Side-chain changes in a minibinder against a DUF1428 domain protein

The surface that the binder covered on its target, a DUF1428 domain-containing protein from Rhodobacterales, ran from a helical stretch across a loop to a strand. It combined several aromatic side chains with acidic residues and exposed backbone groups. The binder, a helical protein of 69 residues, met it with a loop and its second and third helices.

Target sequence: MDFIDCMLAPVDATRLDAYKDFAAKVDAAFIKHGALEVVDCLAEDVPDGEVTSLPKAVALKEGEVVGFAWIRWPSREVRDAAYEKVFSEDPSLNEFPFDGKRMIFGGFTPIVDLMAN

Starting binder: MTLEELKERVYELKREHGVKNPLYLEMLEQTEGDIIRNSPPDSPEYQEAERKFKRALRALIRGYEKLSQ

All structures were computed, and the effect of each substitution was inferred from those predictions rather than measured. Each variant was built on the running best, initially the starting binder, and compared with it.

L23F changed a leucine in the binder's second helix that lay against target Phe22, Phe87, Asn94, Phe96 and Met103, with backbone hydrogen bonds to Asn94. The variant was predicted to engage the target about as strongly as the running best did, and was not kept. The ring preserved those bonds and reached target Met7 but left Phe22 and Phe96, apparently an even trade.

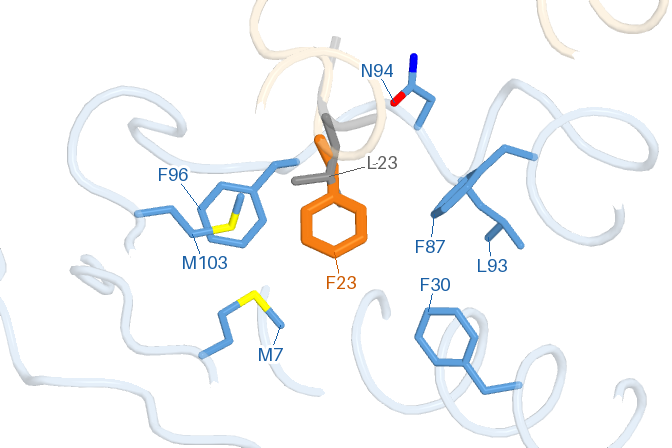
L23F near target Met7, Phe87, Asn94, Phe96 and Met103, with the old side chain gray, the new one orange and target residues blue. Dashes in these pictures mark polar contacts in a single prediction; the discussion ignores those that don't recur across predictions.

L60N replaced a third-helix leucine that rested on target Phe87. It compromised the predicted affinity, and the binder could no longer be placed reliably. A polar amide was probably a poor substitute for a hydrocarbon beside that ring.

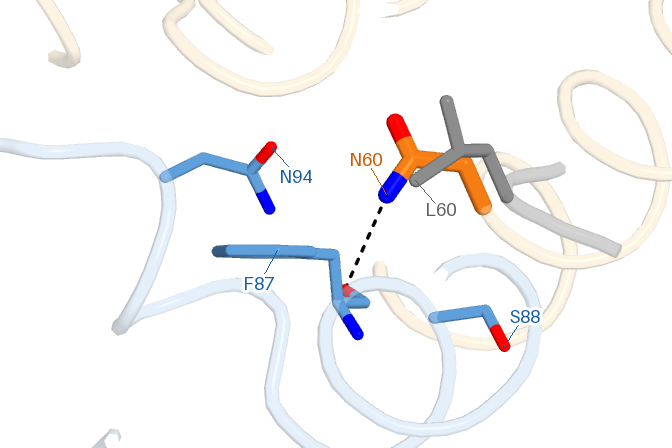
L60N with target Phe87, Ser88 and Asn94.

E26L altered a second-helix glutamate that only grazed target Gly100 and Lys101. With it, predicted binding improved greatly, and this became the running best. Leu26 settled against target Phe96 and Gly100, suggesting that this spot suited a nonpolar side chain better than a charge. The binder's loop also rearranged: Lys20 and Asn21 gave up backbone hydrogen bonds to target Glu95 and Phe96, while Pro22 met Asn94. Binder Tyr24 gained a hydrogen bond to the backbone of target Glu84.

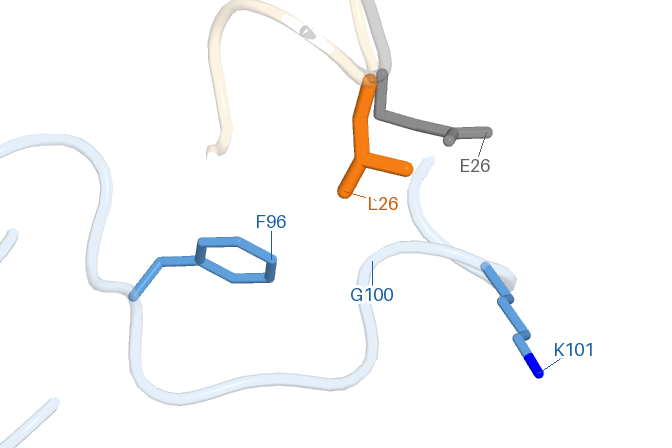
E26L with target Phe96, Gly100 and Lys101.

Y24N exchanged that tyrosine, which also lay across target Tyr83, Glu84 and Phe87 and bonded to Asn94 through its backbone. The variant's predicted grip was far looser than before, with no dependable binding arrangement. Asparagine was presumably too short and polar to cover the two aromatic rings.

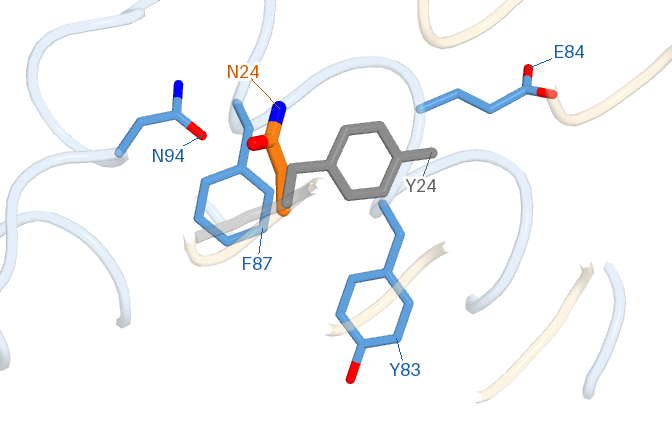
Y24N with target Tyr83, Glu84, Phe87 and Asn94.

L26W enlarged the leucine now sitting on target Phe96 and Gly100. The result was a steep decline in predicted binding, and the binder's position became uncertain. Since leucine had outperformed both glutamate and tryptophan, the site seemed to favor a nonpolar group of moderate size.

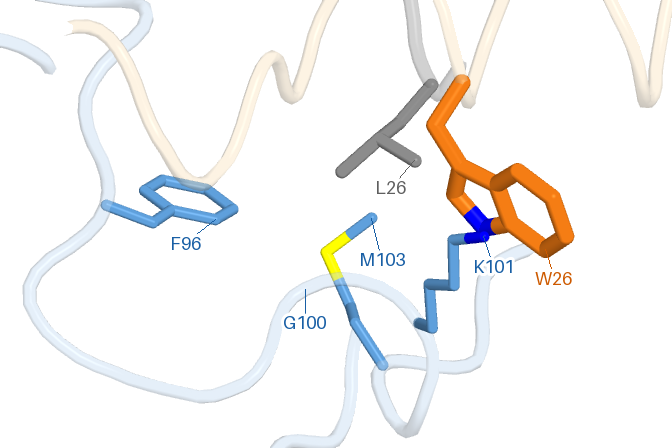
L26W with target Phe96, Gly100, Lys101 and Met103.

R55G+L60V changed two third-helix residues: Arg55 formed a salt bridge with target Glu84, and Leu60 by now only brushed Phe87, Ser88 and Asn94. The variant showed sharply reduced predicted binding and no trustworthy placement. Glycine removed the charge pair, and both new residues are poorer helix formers, but their effects could not be separated.

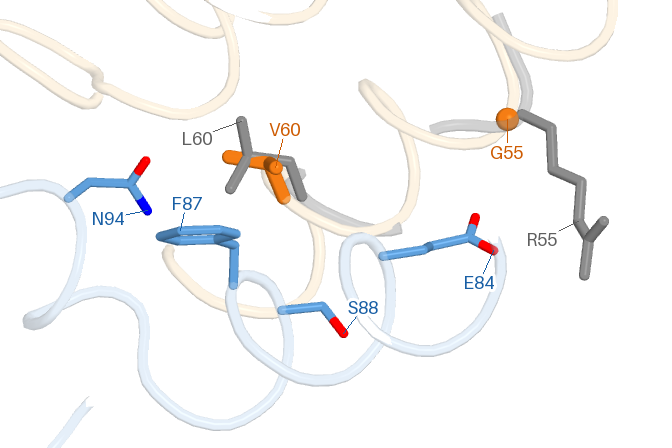
R55G+L60V with target Glu84, Phe87, Ser88 and Asn94.

K52E reversed the charge of a third-helix lysine in marginal contact with target Asp80. The variant engaged the target about as strongly as the running best in the prediction, and was set aside. Glu52 made no lasting contact, so charge probably mattered little here. Binder Tyr24 lost its bond to the Glu84 backbone at no evident cost.

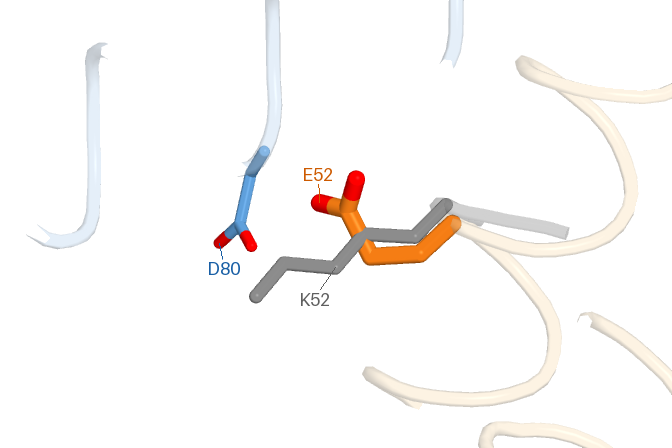
K52E with target Asp80.

A56V+Y64L altered the third helix at Ala56, which skimmed target Glu84, and Tyr64, which rested on target Pro91. Together they severely compromised the computed affinity, leaving no convincing complex. Losing the ring against proline was a plausible cause, though a branched valine could also have disturbed the helix.

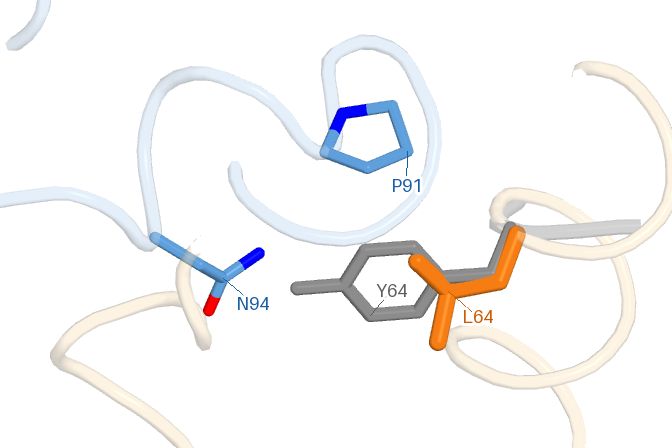
Y64L with target Pro91 and Asn94, the variant laid onto the earlier design's pose.

T31Y replaced a second-helix threonine that touched target Phe105. Predicted binding declined. The tyrosine kept that contact and hydrogen-bonded to target Arg79, but binder Leu23 and Leu26 both left Phe96, and the loop returned to its earlier backbone bonds. The larger residue may have shifted the helix away from better packing.

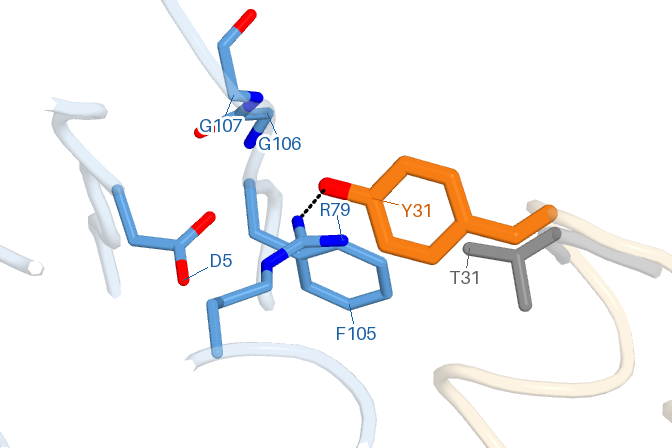
T31Y with target Asp5, Arg79 and Phe105.

Q30R changed the neighboring glutamine, which also lay on target Phe105. The modelled grip was tighter than before, and the substitution was carried forward. Arg30 stayed on the ring and added hydrogen bonds to the backbone of target Gly100 and Met103, probably because its longer chain brought donors within reach of their carbonyls. Binder Leu26 lost contact with Phe96, evidently an affordable price.

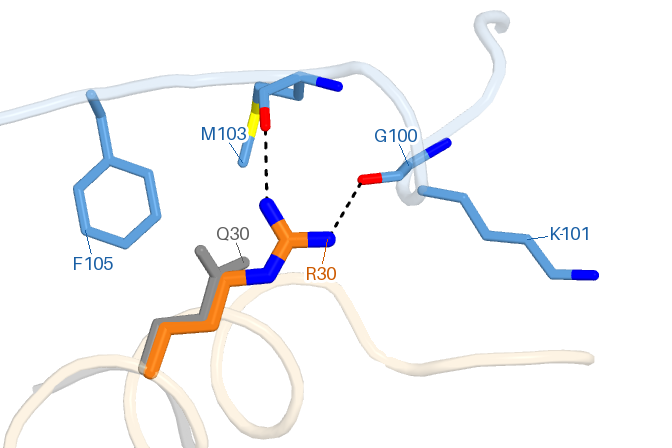
Q30R with target Gly100, Lys101, Met103 and Phe105.

L67A shortened a leucine near the end of the third helix that pressed on target Pro91. It brought an improvement in predicted binding and joined the running best. Ala67 scarcely reached Pro91, while binder Val19 gained contact with target Asn94. Less bulk may have let the binder settle differently, though the contacts gave no firm explanation.

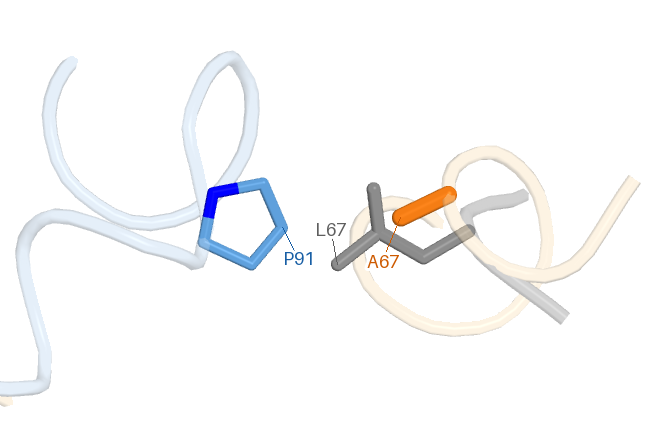
L67A with target Pro91.

T31R returned to the threonine on target Phe105. The variant showed reduced predicted binding. Arg31 kept the ring contact and formed a salt bridge with target Asp5, but it also approached the like-charged Arg79, and binder Val19 left Asn94. Repulsion may have contributed, although the similar result with tyrosine pointed to size as the shared problem.

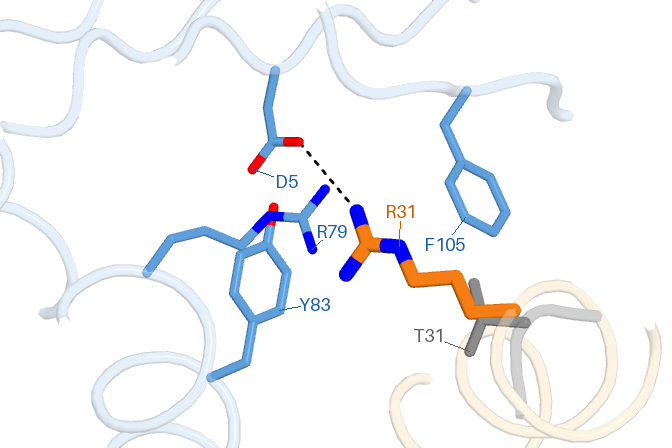
T31R with target Asp5, Arg79, Tyr83 and Phe105.

A59S added a hydroxyl to a third-helix alanine lying against target Glu84. The variant was predicted to engage the target less strongly than the running best did. Ser59 hydrogen-bonded to Glu84, but binder Val19 lost its contact with target Asn94 and Leu23 lost a backbone bond to it. Those losses may have outweighed the gain.

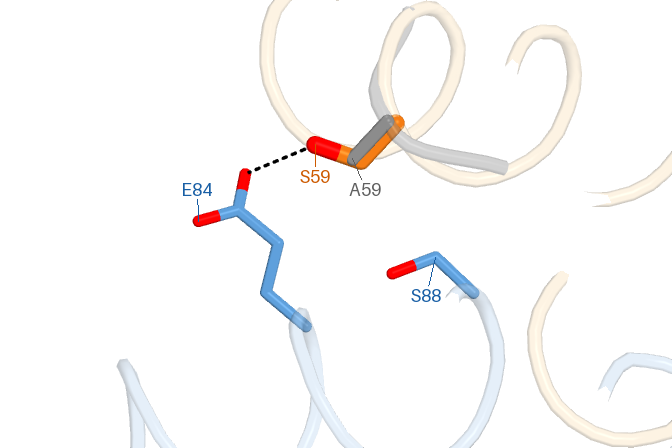
A59S with target Glu84 and Ser88.

L23F was tried again, with Leu23 now against target Phe87, Asn94, Phe96 and Met103. This time the predicted affinity was badly compromised. The ring again reached target Met7 and left Phe96, but it also lost packing and a backbone bond at Asn94, from which binder Val19 and Pro22 withdrew too. The intervening substitutions had apparently produced a fit less tolerant of the ring.

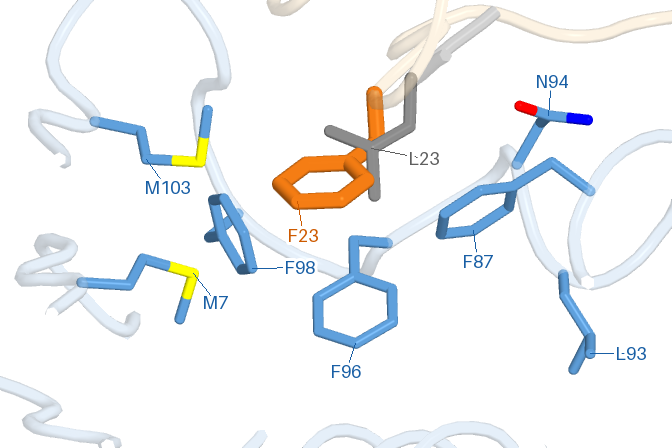
L23F with target Met7, Phe87, Asn94, Phe96 and Met103.

K14A+A59S combined a change at first-helix Lys14, which had no stable target contact, with another try at the alanine on target Glu84. Predicted binding improved, and both substitutions were kept. Ser59 again bonded to Glu84 and Leu23 again lost a bond to Asn94, but binder Val19 now stayed on Asn94. Because A59S alone had been unfavorable on the same background, K14A made the difference. Ala14 had no stable target contact either, so it presumably acted indirectly, perhaps through the helix or the loop that followed.

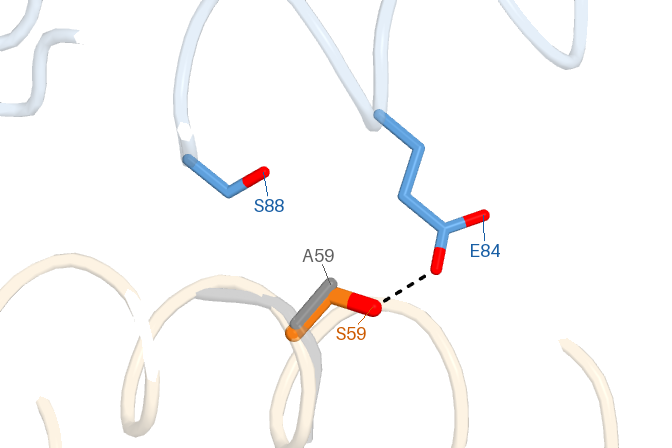
A59S with target Glu84 and Ser88.

A56Y put a ring in place of the third-helix alanine at the edge of target Glu84. The predicted grip was essentially no tighter or looser than before, and the running best stood. Tyr56 leaned on Glu84, suggesting that there was room for bulk here but little to gain from it.

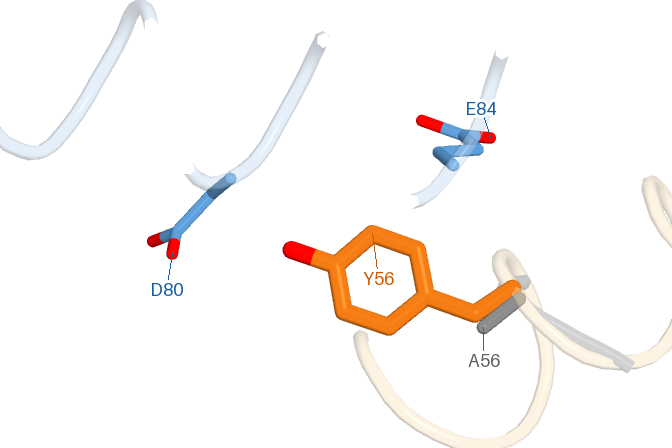
A56Y with target Asp80 and Glu84.

P22N+R30V replaced the loop proline touching target Asn94 and the arginine that lay on Phe105 and bonded to the Gly100 and Met103 backbone. A large decline in predicted binding followed. Both new residues kept the packing contacts, but valine could not make the hydrogen bonds, and binder Lys20 and Asn21 bonded to target Glu95 again. The lost arginine bonds were a likely cause, though a loop freed of its proline may have shared the blame.

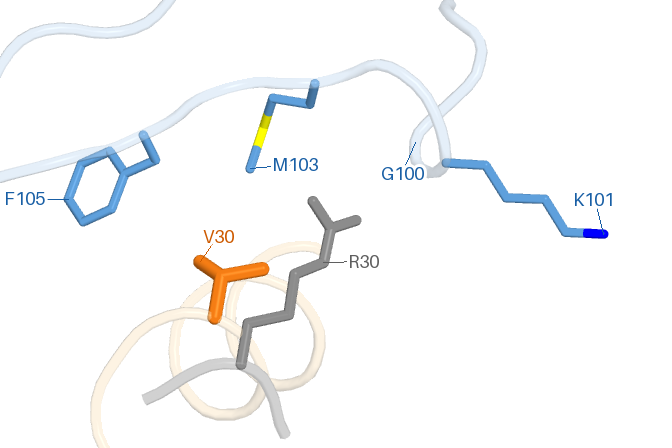
R30V with target Gly100, Lys101, Met103 and Phe105.

Y64K+A67M changed the two third-helix residues facing target Pro91, the tyrosine resting on it and the alanine just reaching it. The variant showed greatly reduced predicted binding. Lys64 only brushed target Glu95 and Met67 found no steady partner. Binder Val19 and Pro22 left Asn94 and Ser59 lost its bond to Glu84, while Asn21 bonded to the backbone of target Phe96 and Phe98. Uncovering Pro91 may have let the binder slip, but neither substitution was tested alone.

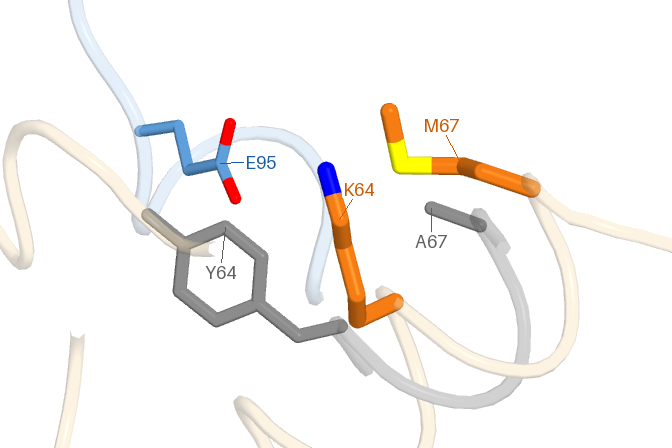
Y64K+A67M with target Glu95, the old binder laid onto the new pose.

L23I swapped the leucine on target Phe87, Asn94, Phe96 and Met103 for its isomer. The variant engaged the target less strongly in the prediction and was not kept. Ile23 had the same partners, and binder Leu60 even gained a backbone bond to target Ser88, so the contacts did not explain the loss. Branching near the backbone may have fitted the helix or the pocket less well.

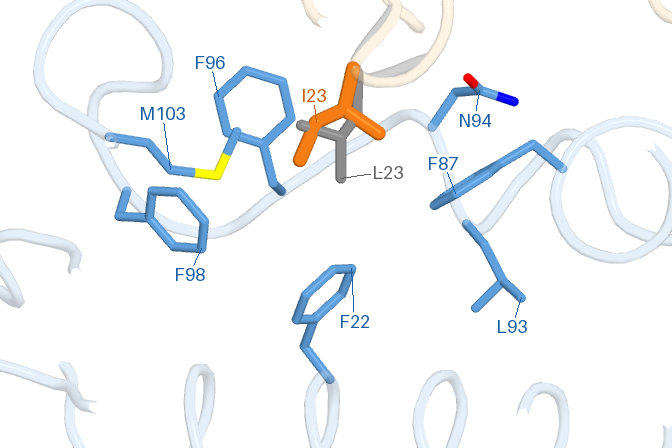
L23I with target Phe22, Phe87, Asn94, Phe96 and Met103.

The best design overall carried K14A+E26L+Q30R+A59S+L67A. It was predicted to bind far better than the starting binder, with a confidently modelled interface.

Final binder: MTLEELKERVYELAREHGVKNPLYLLMLERTEGDIIRNSPPDSPEYQEAERKFKRALRSLIRGYEKASQ

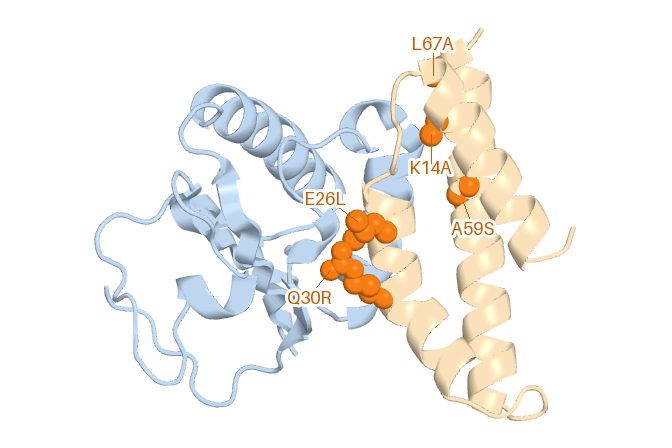
The final complex, with the target pale blue, the binder pale orange and side chains that differ from the start as orange spheres.

The predictions favored an interface carried by the binder's second helix. They preferred leucine at position 23, among target Phe87, Phe96 and Met103, and tyrosine at 24, across Tyr83, Glu84 and Phe87, with both backbones bonded to Asn94. Position 26 called for a medium nonpolar side chain over target Gly100, 30 for an arginine reaching the Gly100 and Met103 backbone, and 31 for a small residue on Phe105. Binder Met27 covered target Tyr83 and Phe105 but was never varied.

On the third helix, the predictions favored keeping leucine at 60 and placing alanine at 67. Arg55, paired with target Glu84, and Tyr64, on Pro91, also looked worth preserving, although they were changed only in double variants. Ser59 was favored only alongside Ala14, while positions 52 and 56 tolerated K52E and A56Y. In the loop, the best design held Val19 and Pro22 against target Asn94.

The changes to avoid, by these predictions, were asparagine at 24 or 60, large side chains at 26 or 31, and phenylalanine or isoleucine at 23 in the refined interface. A new hydrogen bond or salt bridge was not enough when it came at the expense of packing around target Asn94 and Phe96.